The target, threonylcarbamoyl-AMP synthase from ticks (Ixodoidea): MSSTLKIIPVKSPTHQDGHGAAEEAAHILKAGGVIAVPTDTIYGVAALAQHSESVERLFQIKRRDTRKPIAICVHDASEISQWAEVSIPESLLHQLFPGPVTAVFCRTPRLNPALNPLTNLVGVRVPDCDFIRQTSKLCGGPLALTSANVSSEMSSLNIQEFQSLWPFLDAVFDGGDLSASGLHRAGSTVIDFSMPGRFNILREGCVPQQCRKLLQEFHLERGIAISVNKEIDHLAIGYELPLMTGRDI

The starting binder, a nanobody numbered sequentially along its chain: QVQLQESGGGLVQAGGSLRLSCATSTHTLSTYTMAWFRQAPGKEREFVAVLSWGDGSTDYANSVKNRFTISRDNAKNTVYLQMNSLKPEDTAVYYCAAVRNLFLKRKPERYDNWGQGTQVTVSS

Folding the sequences together gives this model.
Amino acid sequence: MSSTLKIIPVKSPTHQDGHGAAEEAAHILKAGGVIAVPTDTIYGVAALAQHSESVERLFQIKRRDTRKPIAICVHDASEISQWAEVSIPESLLHQLFPGPVTAVFCRTPRLNPALNPLTNLVGVRVPDCDFIRQTSKLCGGPLALTSANVSSEMSSLNIQEFQSLWPFLDAVFDGGDLSASGLHRAGSTVIDFSMPGRFNILREGCVPQQCRKLLQEFHLERGIAISVNKEIDHLAIGYELPLMTGRDI
Amino acid sequence: QVQLQESGGGLVQAGGSLRLSCATSTHTLSTYTMAWFRQAPGKEREFVAVLSWGDGSTDYANSVKNRFTISRDNAKNTVYLQMNSLKPEDTAVYYCAAVRNLFLKRKPERYDNWGQGTQVTVSS
């Protein structure tokens, strides 16, 4: 049931009352709501991953093919193994998280089967963003998370850039202009780890060179020839972004 | 967990140079991002410089850009801050900090390992 839209500021002062916005976000999410949230890269739209009705709303808001999977956000890297089959060393996982990376693994049976029903894969994030991590913690489980944009439009760095989505949301959490963080509209770097010992960067995103260098140091091999399947390429979570034309990053 | 110990602080005249060292207790620094912060009397800790030990990337506060250089010595497990063209406003206690992550962090709350600090005083 849609109600009057709330626009709620997310403050990041030095004091600990940042929990107020996260507590409100968790309350709305636990009631089955769908909200817009700031992250460490771009604005996202979130719902409880384990709540099938909310996940269905999230797919409908994207106005696109349900074959395009949605990622999950968890509070901490130690929680990932509950929801995904972690096929890389724990030390590598901690190198990537928290950070602007989406890691794709095979799901576990515990993850809601209504989330991404056409694939055994799930993208996982631990964003470098206190607000969304605390929100996930207060919810007691993973958040389904996707970009806050209409398909084919640019990813959003402020709340005004996705005003067309506002009527479908229960709240918008305003973290200001995310471009000030030095990260770009490219969004997260998406890496497929579902094939043990191999990696495939499904979306370059904002930190692809740093990731490649690290992955080579961990002796993972690029899955080039085997991973040319275009159906696998479409499993990149939140990757349906407008082209970031003219930007090499 | 890593143990951090800063050294190399002292009194220097404006325009001078100083090099701070941060000795670390671990052999696995390749998995750490290392940073320098500073705190002047009556102010909060502020970001100075950061280095990812693994990939060598760096970043700097605008106030020190082109004057300060963060670097590392893998053989000695030591991180350095070379401070040139020092100004009186650079006077502060300088802290070394570490977090186990590839990506650069500018906020002090992102770091869970801290040294005790070393005083730098720049006289005019």

The site comprised the target's His94–Val101 stretch, running from helix through loop to strand, the acidic pair Asp128 and Asp130, and the largely helical Val207–Glu217 region. The binder engaged it mainly through CDR3, with help from Thr31 in CDR1. The structures, and the effect of each sequence change, were computed rather than measured. Each variant was compared with the baseline, the best design up to that point.

With L104P in place, the binder was predicted to outbind the starting design. Leu104 in CDR3 had made no steady contact, and the proline only grazed the target's Asp128, but the binder's Asn101 gained a hydrogen bond to the backbone of target Gln95. Proline restricts backbone rotation and may have steadied the loop. This variant became the baseline.

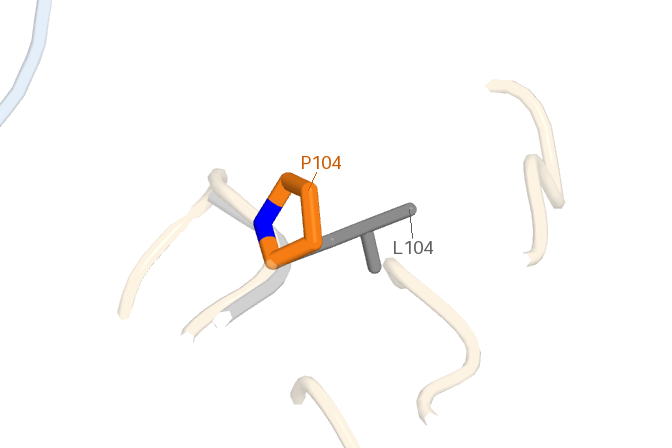
L104P is shown with the old side chain gray and the new one orange; target residues, blue in these close-ups, are too distant to be drawn here. Throughout, dashed lines are the polar contacts of just the one model drawn; a bond that most other predictions lack is treated as absent in the text.

The N101I variant was expected to bind far more weakly than the baseline. Asn101 in CDR3 had hydrogen-bonded to the target backbone at His94, Gln95, Phe97 and Pro98. Isoleucine's side chain cannot form such bonds, which probably explains why no reliable pose emerged.

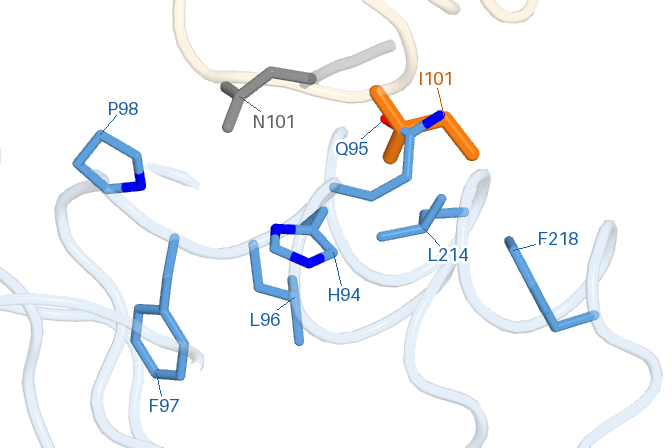
N101I is laid onto the earlier design's pose, near target His94 through Pro98, Leu214 and Phe218.

F103M was predicted to weaken the complex greatly. The binder's Phe103 had packed against the target's Leu96, Gly99, Pro100, Val101 and Val207, whereas the methionine variant could not be placed with confidence. Methionine is also hydrophobic, so this pocket seemed to need the shape of a flat, rigid ring.

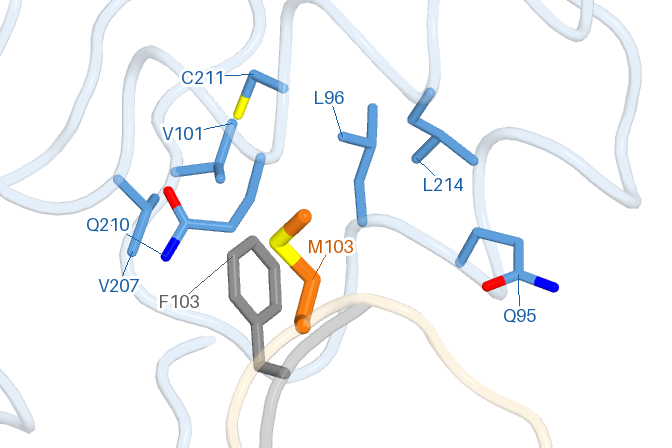
F103M is shown among target residues including Leu96, Val101 and Val207.

With T31D+P104I applied, predicted binding fell sharply. The binder's Thr31 had hydrogen-bonded through its backbone to target Gln95, and Pro104 had brushed target Asp128, but now the pose was uncertain. Either the added charge or the loss of proline's rigidity could have contributed.

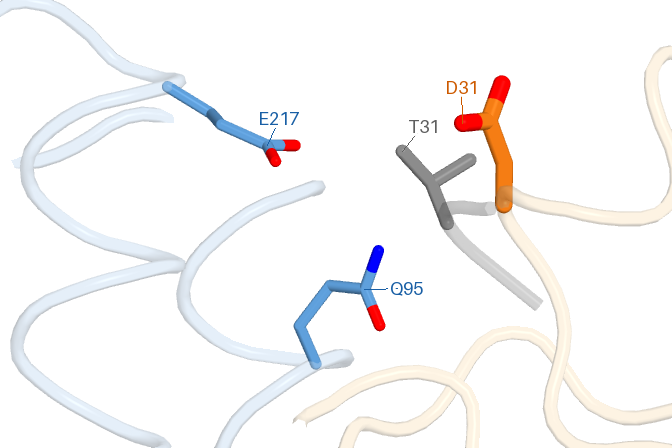
T31D is shown with target Gln95 and Glu217.

L102S+P104V was modelled as a strongly affinity-reducing change and gave no dependable pose. Leu102 in CDR3 had bonded through its backbone to target Gln95 while packing against Gln210, Cys211 and Leu214. Small, polar serine would leave that helical face poorly covered, although its effect could not be separated from that of replacing Pro104.

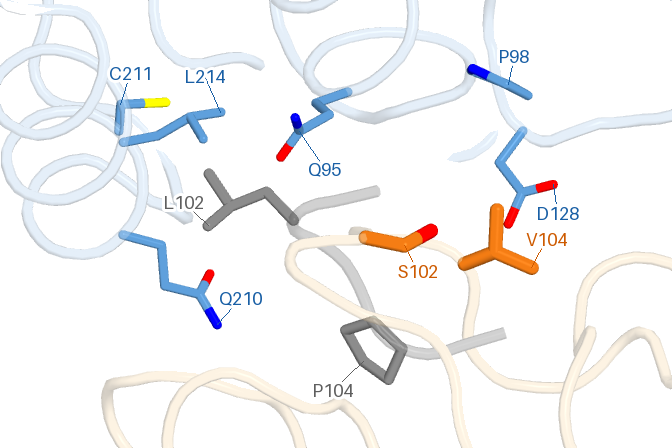
L102S+P104V is shown with target Gln95, Pro98, Asp128, Gln210, Cys211 and Leu214.

With N101L in place, the binder was predicted to fall far short of the baseline. Leucine is close to asparagine in shape but lacks the amide that bonded to the target's backbone. Like isoleucine, it left the pose unresolved, suggesting that polar chemistry mattered here beyond simple fit.

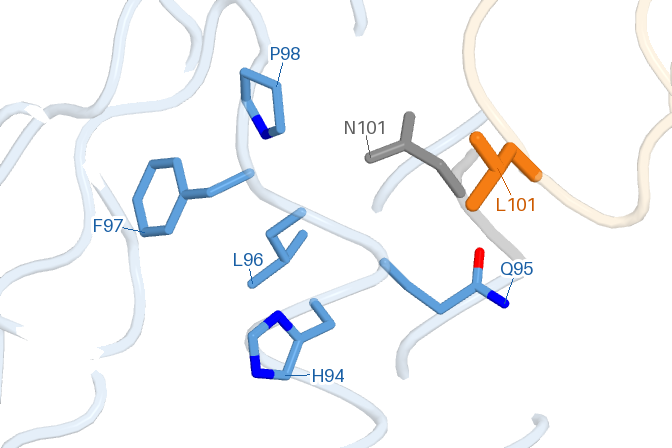
N101L is shown beside target His94 through Pro98.

The S30K+R100P variant was expected to bind more strongly than the baseline. In CDR1, Ser30 had lacked a steady contact, while Lys30 formed a salt bridge with target Glu217. In CDR3, Arg100 had only skimmed target His94 and Gln95, while the binder's new Pro100 hydrogen-bonded through its backbone to Gln95. Either gain could have helped, and both substitutions were carried forward.

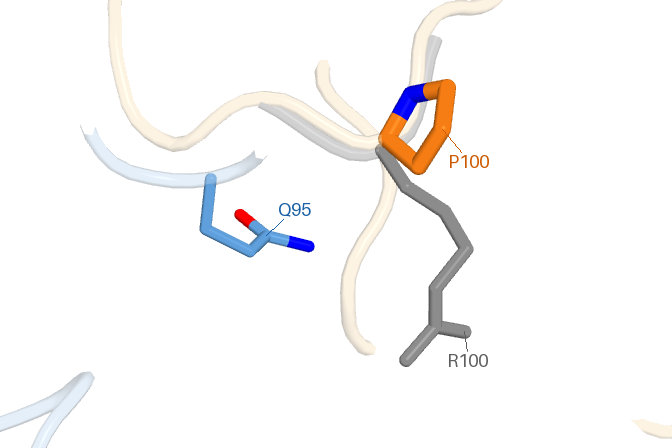
R100P is shown with target Gln95.

G54A was predicted to leave the complex about as stable as before. Gly54 in CDR2 had scarcely touched target Lys213. Alanine packed against it, but the binder's Asp55 lost its packing on target Gln210, so the changes may have cancelled. The baseline kept glycine.

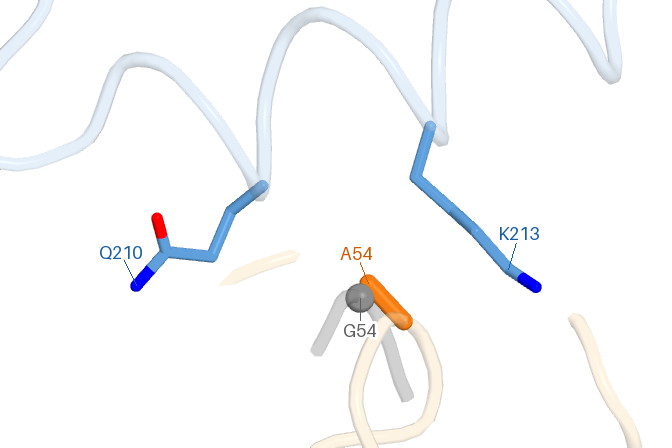
G54A is shown with target Gln210 and Lys213.

With R110Y applied, predicted binding was reduced. Arg110 in CDR3 had formed salt bridges with the target's Asp128 and Asp130, while lying near the like charge of its Arg133. Tyrosine instead hydrogen-bonded to and packed against target Lys213, in a different pose. Because the whole binder had moved, no single contact explained the decline.

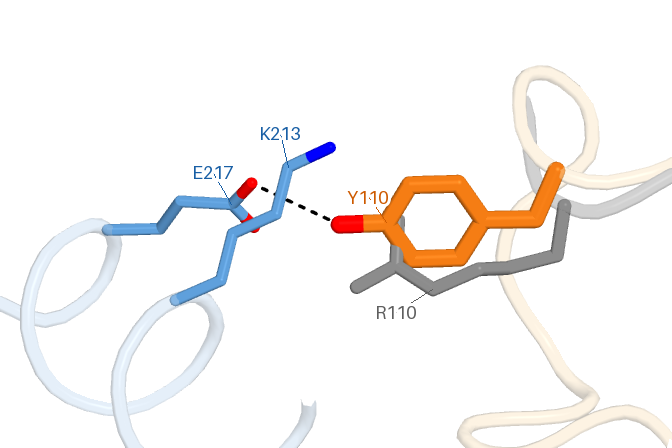
R110Y is shown with target Lys213 and Glu217, the old binder laid onto the new pose.

F103Y was, by prediction, an affinity-reducing change. Tyrosine kept most of phenylalanine's packing, added target Pro98 and hydrogen-bonded to the backbone of Leu96, but lost Val101. The binder's Asn101 also lost its bond to target Pro98, and its Glu109 came close to the like-charged target Asp130. The ring evidently preserved the pose better than methionine had, but the hydroxyl may have disturbed a snug fit.

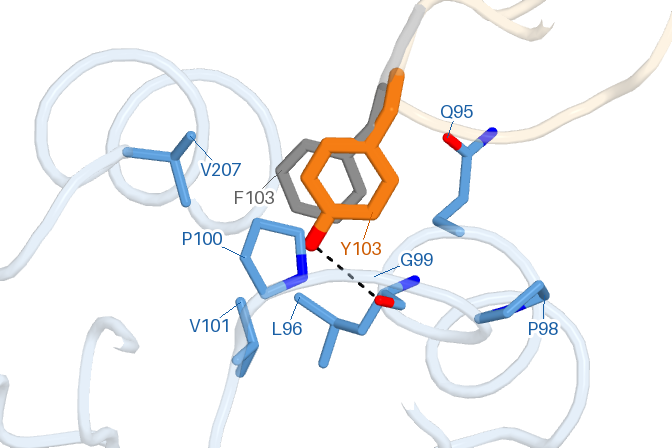
F103Y is shown with target Gln95, Leu96, Pro98 through Val101, and Val207.

With L102K in place, the binder was predicted to underperform the baseline badly, and no credible pose was found. Lysine put a charge where leucine had packed against the target's Gln210, Cys211 and Leu214. This single substitution supported the idea that the patch favored a nonpolar side chain.

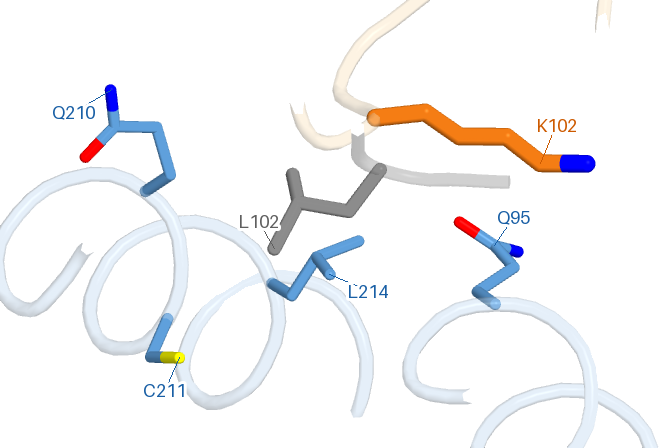
L102K is shown with target Gln95, Gln210, Cys211 and Leu214.

The D55T+K107R variant was expected to show weaker binding than the baseline. In CDR2, threonine kept Asp55's packing on target Gln210 but not its hydrogen bond. In CDR3, Lys107's salt bridge with target Asp130 gave way to arginine packing on target His15, so keeping the charge did not keep the partner. The binder's Trp53 also lost packing on target Leu214 and Glu217, and its Leu102 on Cys211. Neither substitution could be singled out.

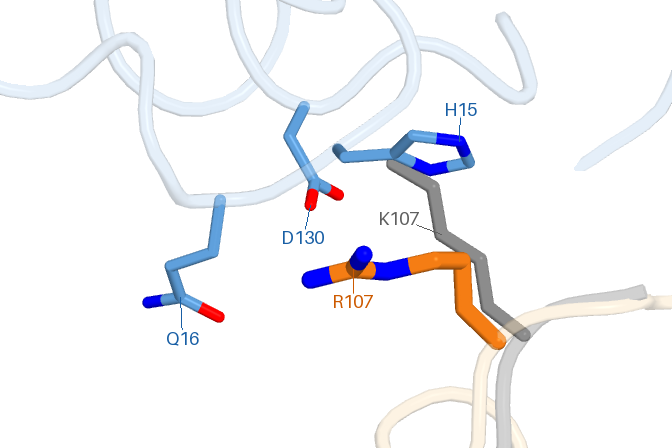
K107R is shown with target His15, Gln16 and Asp130.

R110D was predicted to strengthen the complex. The binder's Asp110 made no steady contact, giving up arginine's salt bridges with target Asp128 and Asp130 but also its repulsion with Arg133. The binder's Trp53 gained a backbone hydrogen bond to target Lys213 and lost packing on Glu217. These contacts did not clearly explain the gain, though they suggested that Arg110's salt bridges were dispensable. This variant became the baseline.

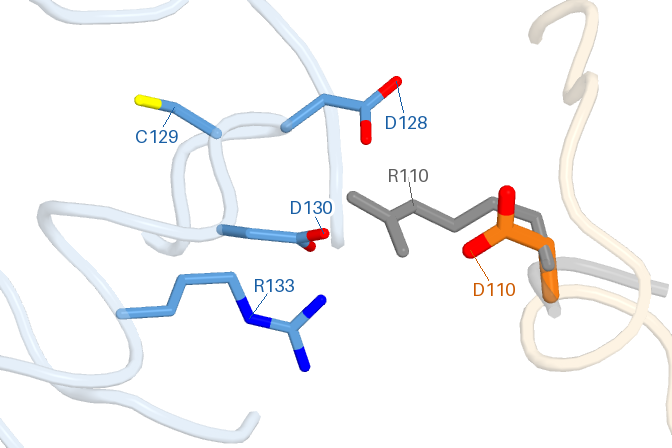
R110D is shown with target Asp128, Cys129, Asp130 and Arg133.

With T31D applied alone, predicted binding was greatly reduced. The binder's Thr31 had bonded to target Gln95 and packed on Glu217, whereas aspartate set a negative charge beside that glutamate. The binder's Lys30 lost its salt bridge and packing with Glu217, and Trp53 lost its bond to target Lys213. Gaining Trp53 packing on Glu217 and an Asn101 backbone bond to Gln95 did not compensate. Repulsion was the likely cause, and may also have affected T31D+P104I.

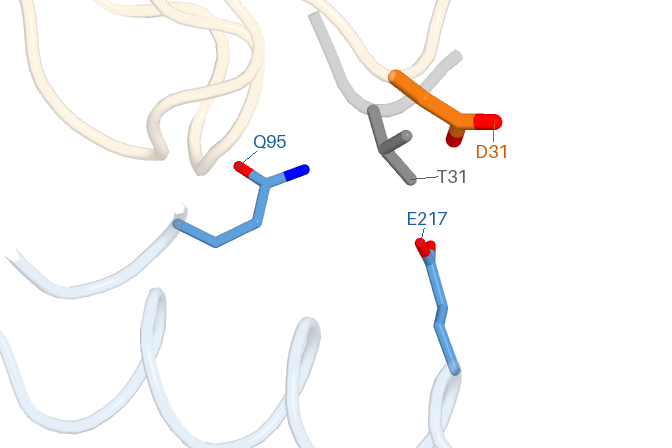
T31D is shown with target Gln95 and Glu217.

The best design overall carried S30K+R100P+L104P+R110D. Its modelled interface was confident, and it was predicted to bind far better than the starting nanobody.

Its sequence: QVQLQESGGGLVQAGGSLRLSCATSTHTLKTYTMAWFRQAPGKEREFVAVLSWGDGSTDYANSVKNRFTISRDNAKNTVYLQMNSLKPEDTAVYYCAAVPNLFPKRKPEDYDNWGQGTQVTVSS

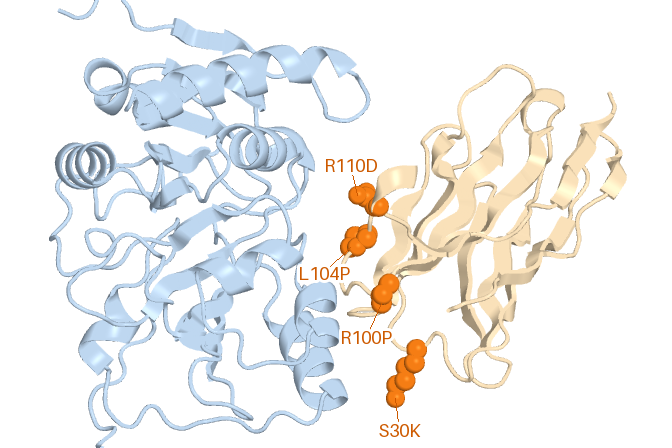
The final complex is shown with the target pale blue, the binder pale orange and the side chains that differ from the start as orange spheres.

For this target, the predictions favored a three-residue core in CDR3: Asn101 to hydrogen-bond with the target's backbone from His94 to Pro98, nonpolar Leu102 against the helix bearing Cys211 and Leu214, and the unsubstituted ring of Phe103 in the pocket lined by Leu96, Val101 and Val207. Prolines at binder positions 100 and 104 flanked this core, though only the latter was introduced alone.

Around the core, the favored design paired Lys30 with target Glu217, Lys105 with Asp128 and Lys107 with Asp130, while its Trp53 and Asp55 met the helix at Lys213 and Gln210. Binder position 110 did best with an aspartate that needed no steady contact. The predictions argued against aliphatic residues at binder position 101, a positive charge at 102, a flexible chain or added hydroxyl at 103, and a negative charge at 31, beside the target's Glu217.